The target is an immunity repressor from Nocardioidaceae, possibly a single domain of it: MGASKIVNEQEVVGWFAEGKTYAWMSEEYLTKYNIETVPSLWGNFRRRRGLARRITRDDNLIPWFVQPQHRWAYPVAMLRSEARARSGMGNSENTDERLASWKQTLQAANAVVHYDPDTADGFYYVPRLPSDTDIIRQPRLKTTRRKAAD

The starting design is a 70-residue helical minibinder: QKKLSKDSKLTQEQYQQLNEAFNQYIDEELIKMMFEDAMEEMEDDPDADDEEKEELKKKMMKLMKKKKKQ

Modelled complex:
Amino acid sequence: MGASKIVNEQEVVGWFAEGKTYAWMSEEYLTKYNIETVPSLWGNFRRRRGLARRITRDDNLIPWFVQPQHRWAYPVAMLRSEARARSGMGNSENTDERLASWKQTLQAANAVVHYDPDTADGFYYVPRLPSDTDIIRQPRLKTTRRKAAD
Amino acid sequence: QKKLSKDSKLTQEQYQQLNEAFNQYIDEELIKMMFEDAMEEMEDDPDADDEEKEELKKKMMKLMKKKKKQ
Repeated sequence: MGASKIVNEQEVVGWFAEGKTYAWMSEEYLTKYNIETVPSLWGNFRRRRGLARRITRDDNLIPWFVQPQHRWAYPVAMLRSEARARSGMGNSENTDERLASWKQTLQAANAVVHYDPDTADGFYYVPRLPSDTDIIRQPRLKTTRRKAAD
Repeated sequence: QKKLSKDSKLTQEQYQQLNEAFNQYIDEELIKMMFEDAMEEMEDDPDADDEEKEELKKKMMKLMKKKKKQ
């Protein structure tokens, strides 16, 4: 799966700006160009062109490097939805309802989200401390580590 | 700001109540969104391997079948 499969680079740049998923791009390429693609093609394109990720980054909401085995988790899905809401990109009505319920439930329980990569689940809820001003426990080292250029 | 509160954990009953409340909002839209988001993050991470991606697909399919049955 090389860069040679990309027919029109400006078209793909536009898809990233529109927030299309990699799955959507692969289906569009099959439909429009009869070219089979895999998700890594789109990730490589994004990195080479320096394009923004579809998943909204908010270093105050998701400051951790989340290990691969922990990326399938309800708390991080809710944090991604909250980041979209705060950025103005919006969520579906169903997602907004779910997010509001999640936030209200955590507030009523006086709890925040904590991430510990050395645990099996990674994400879990802990009692709020006065220093917890938002919905997560900020890590002591507030950096997003990256091993590859991104 | 008590030292005890910094080391406190939610009780098992509190945690179960949270999970029960959140579980009612797990539907097919959420499962698909979680899968697409996690898969894209794995494709953007050179350290994620094919076995991790396949395990994620299995988790998604299993949970999706469970929700269709409910």

The site has an aromatic side and a basic side. The binder's first helix lies against target Tyr74, Trp102 and Tyr125, while its second and third helices flank target Trp72. Acidic residues along the second helix face target Arg46, Arg47, Arg53, Arg54, Arg71 and Arg80. All structures and outcomes here come from structure prediction, and binding was never measured.

## Step 1: A38M

A38M underperforms the starting design in silico. Binder Ala38, in the second helix, touches target Arg71, and methionine extends that contact to Trp72. However, binder Met34, Met42 and Asp45 each give up a contact, so the extra bulk may unsettle its neighbours.

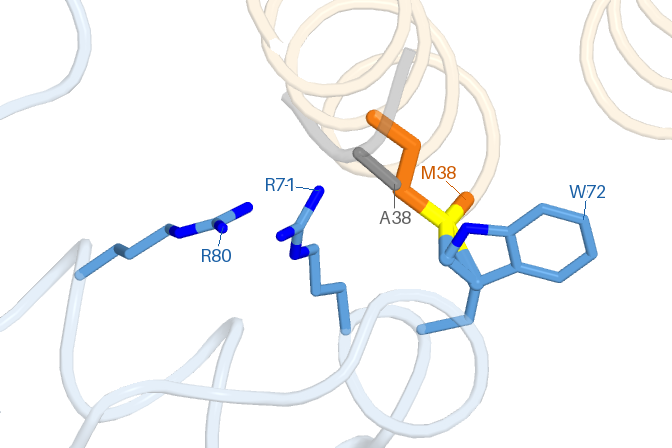
A38M beside target Arg71, Trp72 and Arg80, with the old side chain gray, the new one orange and target residues blue. In every panel, a dashed line is a polar contact in that particular model; the discussion ignores those that don't recur across predictions.

## Step 2: D44K and E52K

Together, D44K and E52K underperform by a wide margin in silico. Binder Asp44 hydrogen-bonds to target Tyr22 and forms salt bridges with Arg46, Arg47 and Arg53. Lysine forfeits these and puts a positive charge near Arg53. Binder Lys52 loses target Pro68, and the binder changes position. Charge reversal at 44 is the likelier cause, though it is not tested alone.

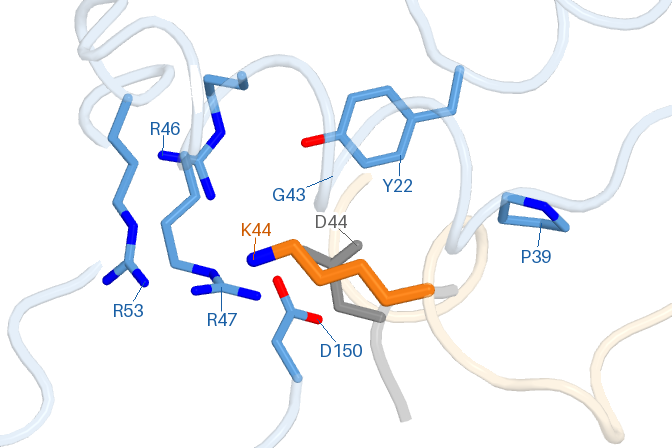
D44K among target Tyr22, Arg46, Arg47 and Arg53.

## Step 3: E41D

The shorter acid of E41D underperforms in silico. Binder Glu41 bridges target Arg71 and Arg80 and touches Ile55, whereas aspartate retains only the Arg71 salt bridge. The charge is the same, so reach probably matters here.

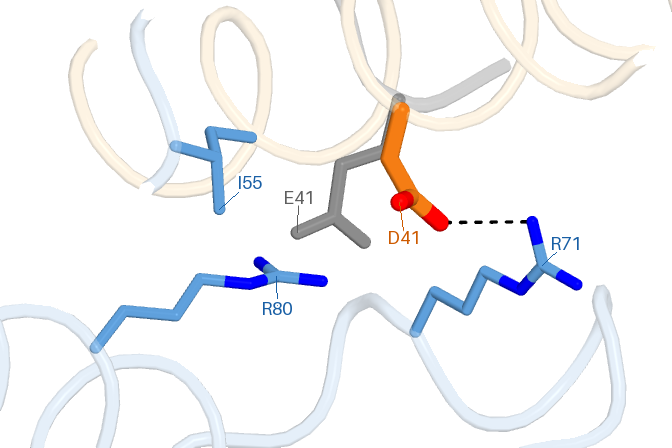
E41D with target Ile55, Arg71 and Arg80.

## Step 4: K9R

K9R performs on a par with the starting design in silico. In the binder's N-terminal loop, Lys9 grazes target Pro127, and arginine rests against Tyr124 instead. Either basic residue seems acceptable at this edge, and lysine stays.

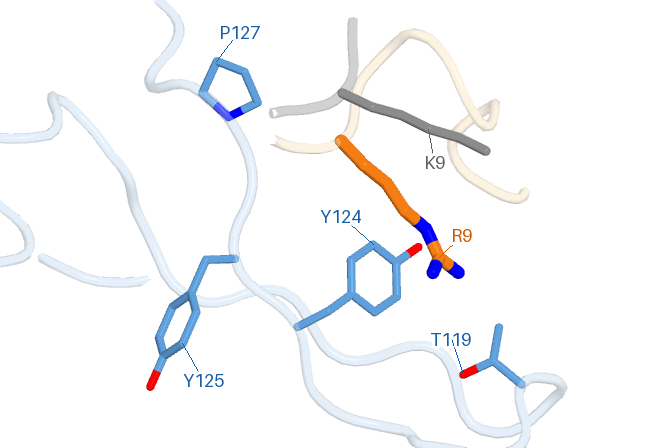
K9R near target Tyr124, Tyr125 and Pro127.

## Step 5: E29H and E36D

In silico, the design with E29H and E36D underperforms. Binder Glu29, at the start of the second helix, hydrogen-bonds to target Ser92 and Asn94, while histidine finds no lasting partner. Shortening binder Glu36 trades contact with target Thr21 for a brush against Ala23. Either loss could contribute.

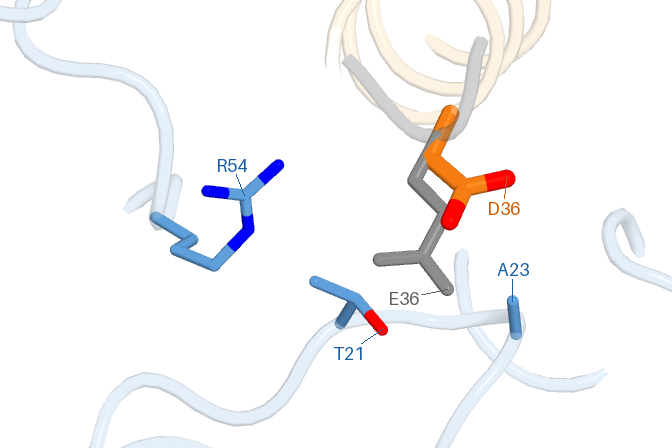
E36D near target Thr21, Ala23 and Arg54.

## Step 6: E52D

E52D outperforms the starting design in silico and gives the new working design. Both acids, in the binder's third helix, lie against target Pro68. Elsewhere, binder Asp37 loses its salt bridge to target Arg80, so the contacts do not explain the gain.

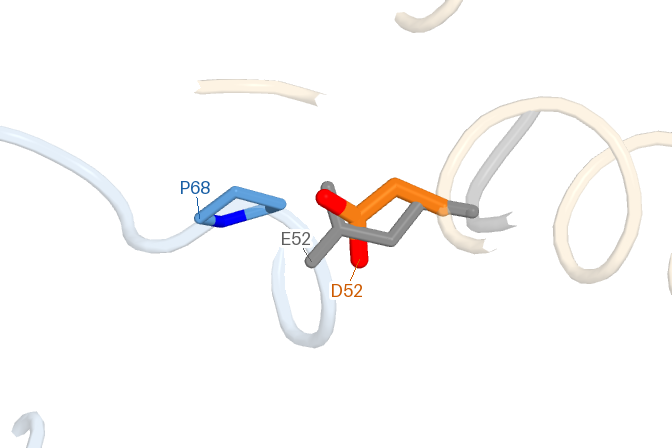
E52D beside target Pro68.

## Step 7: Y15W and M34L

Combining Y15W with M34L underperforms the working design in silico. Binder Tyr15, in the first helix, touches target Tyr124 and Tyr125 and hydrogen-bonds to the Tyr125 backbone. Tryptophan keeps only the nonpolar contact with Tyr125. Binder Leu34 preserves methionine's contacts with target Trp72, Ala73 and Ala77, so the more visible loss is at 15, although the effects cannot be separated.

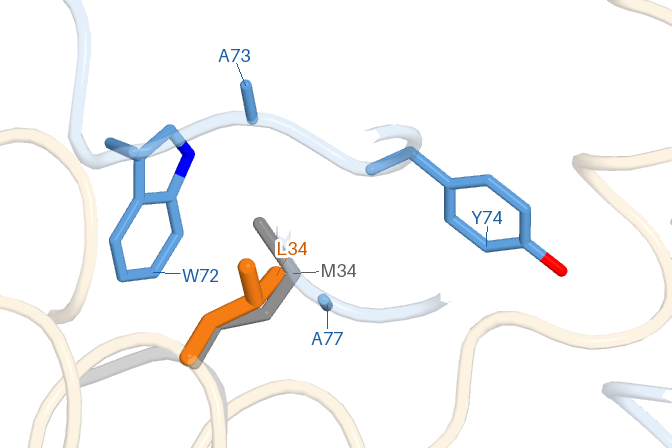
M34L against target Trp72, Ala73, Tyr74 and Ala77.

## Step 8: M34I

On its own, M34I underperforms in silico. Isoleucine still meets target Trp72 and Ala77 but misses Ala73, and binder Ile31 comes away from Trp72. A side chain branched close to the backbone may fit this surface less well than flexible methionine.

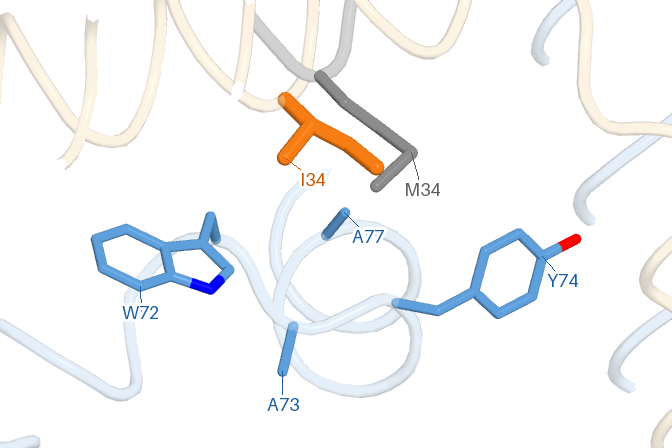
M34I with target Trp72, Ala73, Tyr74 and Ala77.

## Step 9: Y15W and A38L

Paired with A38L, Y15W underperforms in silico. Binder Trp15 again lacks tyrosine's backbone hydrogen bond. It spreads over target Ala111, Val126 and Pro127, which binder Leu10 vacates. Binder Leu38 adds target Trp72 and Arg80 to its Arg71 contact. The larger residues gain contacts, but tryptophan apparently does so at a neighbour's expense.

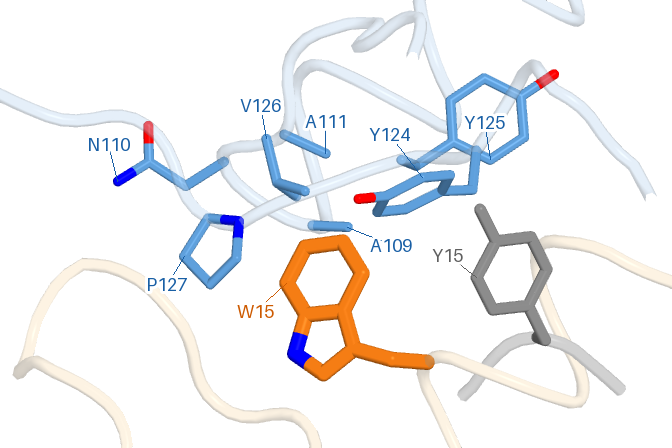
Y15W near target Ala111, Tyr125, Val126 and Pro127.

## Step 10: F22M and E41D

F22M with E41D underperforms heavily in silico. Binder Phe22 sits among target Tyr74, Trp102, Thr105, Leu106 and Tyr125, and methionine loses Leu106 and Tyr125. Binder Asp41 again drops target Arg80, this time picking up Arg57. E41D alone cost less on the starting design, which suggests that removing the ring adds to the damage.

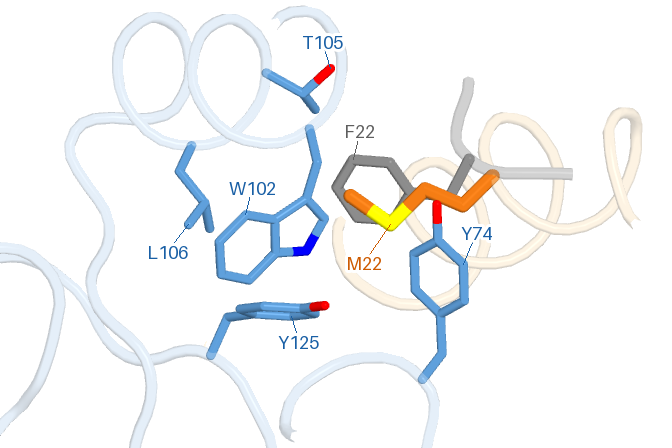
F22M among target Tyr74, Trp102, Thr105, Leu106 and Tyr125.

## Step 11: L4I

L4I leaves performance in silico essentially unchanged and is not kept. Neither side chain, near the binder's N-terminus, makes persistent contact with the target, which probably explains the tolerance.

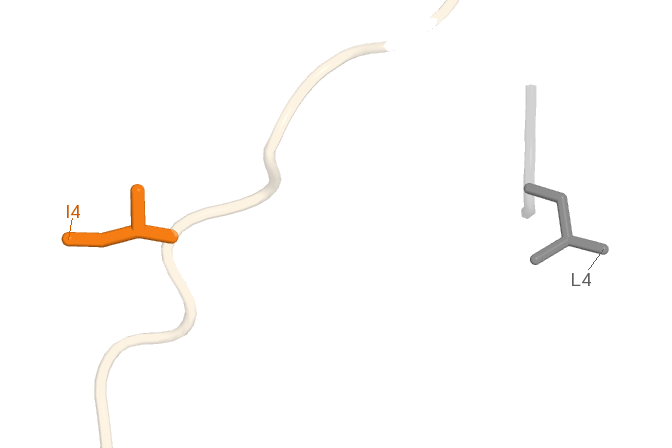
L4I with the old binder overlaid on the new pose and no target residue close enough to draw.

## Step 12: D52Y

With D52Y, the design underperforms sharply in silico. Tyrosine touches target Pro68 just as aspartate does, but binder Ile26 loses target Tyr74 and binder Ile31 loses Trp72. A small acid may suit position 52 best, though the local contact does not reveal why.

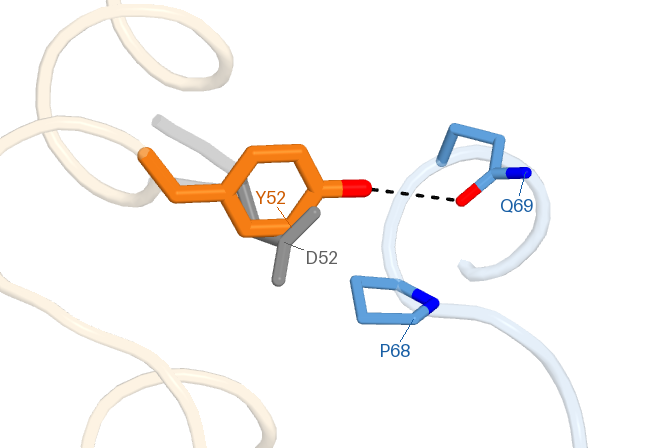
D52Y near target Pro68 and Gln69, with the old binder overlaid on the new pose.

## Step 13: L10S

L10S underperforms the working design in silico. Binder Leu10 covers target Ala111, Tyr125, Val126 and Pro127, all of which the small, polar serine gives up. Binder Tyr15 also loses its backbone hydrogen bond, so the leucine plausibly anchors this end of the interface.

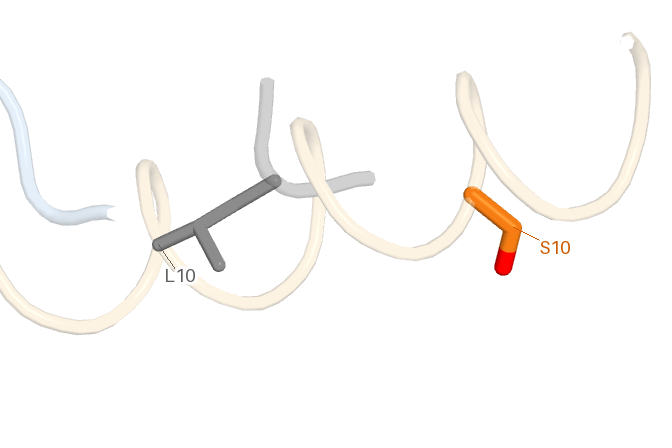
L10S with the old binder overlaid on the new pose and no target residue within drawing distance.

## Step 14: S8L and E43F

The pair S8L and E43F greatly underperforms in silico. Binder position 8 only skims target Val126 and Pro127 with either residue. Binder Phe43 keeps glutamate's contacts with target Pro39, Ser40 and Arg47 but loses Tyr22. Removing an acid beside the arginines may hurt, although these modest changes hardly account for so large a drop.

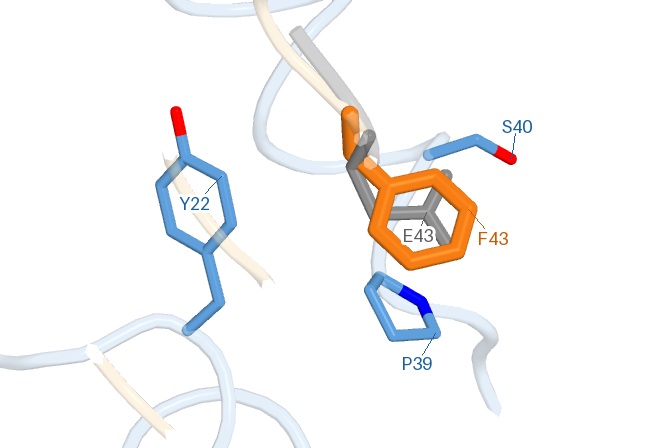
E43F beside target Tyr22, Pro39 and Ser40.

## Step 15: A38M and M60Y

Together, A38M and M60Y outperform the working design in silico, and both are carried forward. Binder Met38 again adds target Trp72 to its Arg71 contact, while Tyr60 in the third helix only brushes the Trp72 that Met60 lay against. The binder resettles, with its Leu10 moving to target Ala109 and its Tyr15 hydrogen-bonding to that residue's backbone.

A38M alone underperformed in step 1, so its effect appears to depend on context. Tyr60 may leave it room at Trp72, but Asp52 is also present now, and neither new substitution can take sole credit.

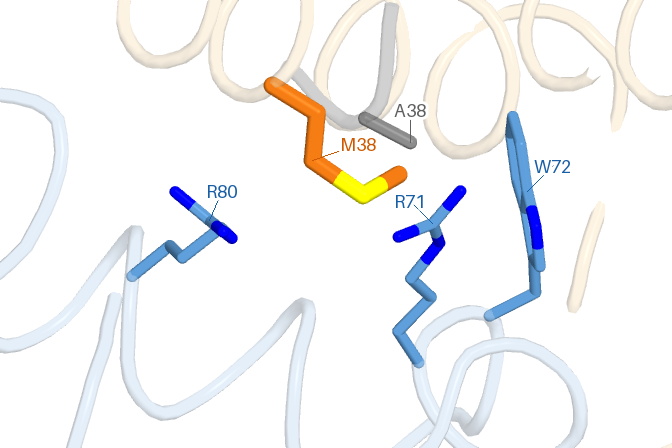
A38M with target Arg71, Trp72 and Arg80.

## Step 16: E29I and K59E

E29I with K59E roughly matches the working design in silico, and neither is retained. Binder Ile29 cannot make glutamate's hydrogen bonds to target Ser92, Asn94 and Thr95. Binder Glu59 keeps lysine's contact with target Trp72, adding a hydrogen bond to it and a salt bridge to Arg71. Loss and gain may cancel.

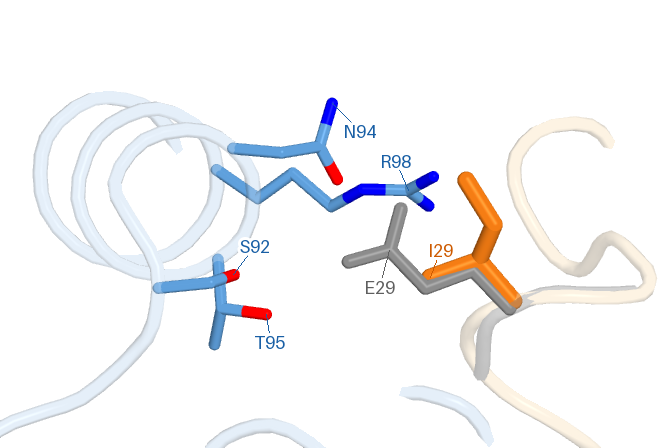
E29I near target Ser92, Asn94, Thr95 and Arg98.

## Step 17: F22I and M42L

In silico, F22I plus M42L underperforms. Binder Ile22 still reaches target Tyr74, Trp102 and Tyr125 but loses Thr105. Binder Met42 had only a glancing contact with target Arg71, which leucine drops. As in step 10, an aliphatic residue seems to fill this pocket less well than phenylalanine.

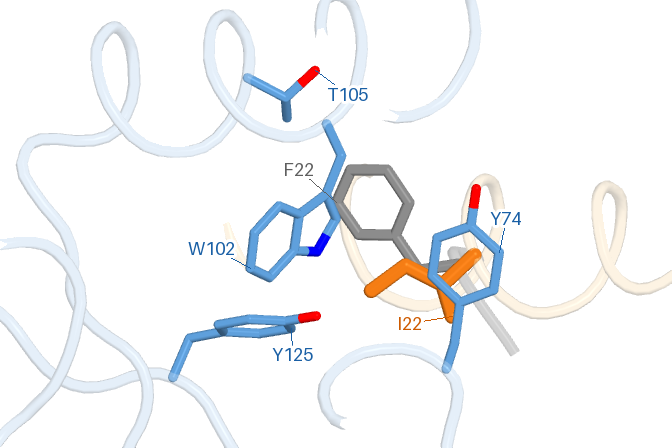
F22I among target Tyr74, Trp102, Thr105 and Tyr125.

## Step 18: Y25D

Y25D comes out about level in silico, so tyrosine stays. At the end of the binder's first helix, aspartate exchanges the ring's contact with target Tyr74 for a salt bridge to Arg98, preserving the backbone hydrogen bond to that arginine. The two interactions appear to be of similar value.

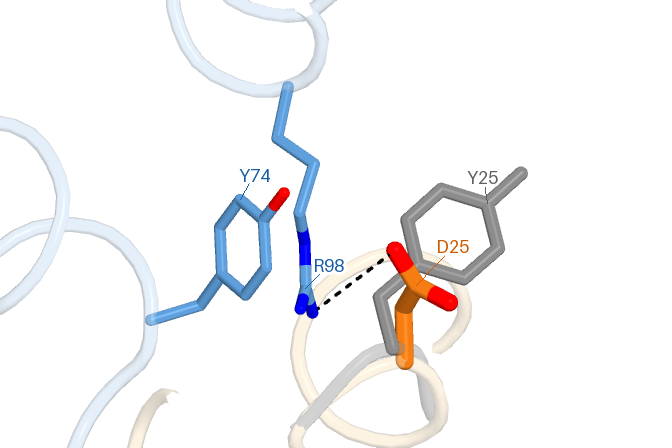
Y25D with target Tyr74 and Arg98.

## Step 19: D37Y and D44Y

D37Y and D44Y together underperform severely in silico. Binder Asp37 forms salt bridges with target Arg54, Arg80 and Arg84, and binder Asp44 with target Arg46, Arg47 and Arg53. The tyrosines lose all of these, leaving only binder Tyr37 against target Arg84, and the binder repositions. Neutral rings seem poor replacements for carboxylates on so basic a surface.

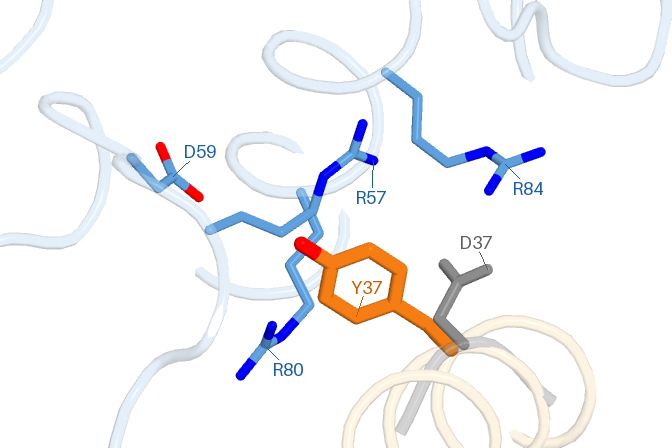
D37Y near target Arg57, Arg80 and Arg84, with the old binder overlaid on the new pose.

## The final design and the site's preferences

The best design comes from step 15 and carries A38M, E52D and M60Y. It far outperforms the start in silico, and its interface is predicted with confidence.

Final sequence: QKKLSKDSKLTQEQYQQLNEAFNQYIDEELIKMMFEDMMEEMEDDPDADDEDKEELKKKYMKLMKKKKKQ

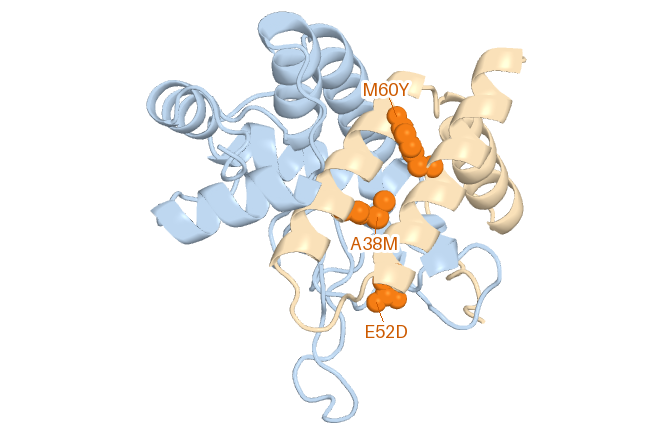
The final complex, with the target pale blue, the binder pale orange and side chains that differ from the start as orange spheres.

The predictions favor acids along the binder's second helix, facing the target's arginines: Asp37, Asp44 and the longer Glu41, with Glu40 and Glu43 alongside. On the aromatic side, they favor binder Phe22 in the pocket formed by target Tyr74, Trp102 and Tyr125, a hydrogen-bonding Tyr15 and a hydrophobic Leu10. Around target Trp72 they favor binder Met34, and Met38 in the company of Tyr60 and Asp52. Binder positions 4, 9 and 25 tolerate the substitutions tried.

The predictions argue against shortening binder Glu41, putting serine at 10 or isoleucine at 34, and placing tyrosine at 52. On the weaker evidence of paired substitutions, they also disfavor lysine at 44, aromatic rings at 37, 43 or 44, tryptophan at 15, and loss of the ring at 22.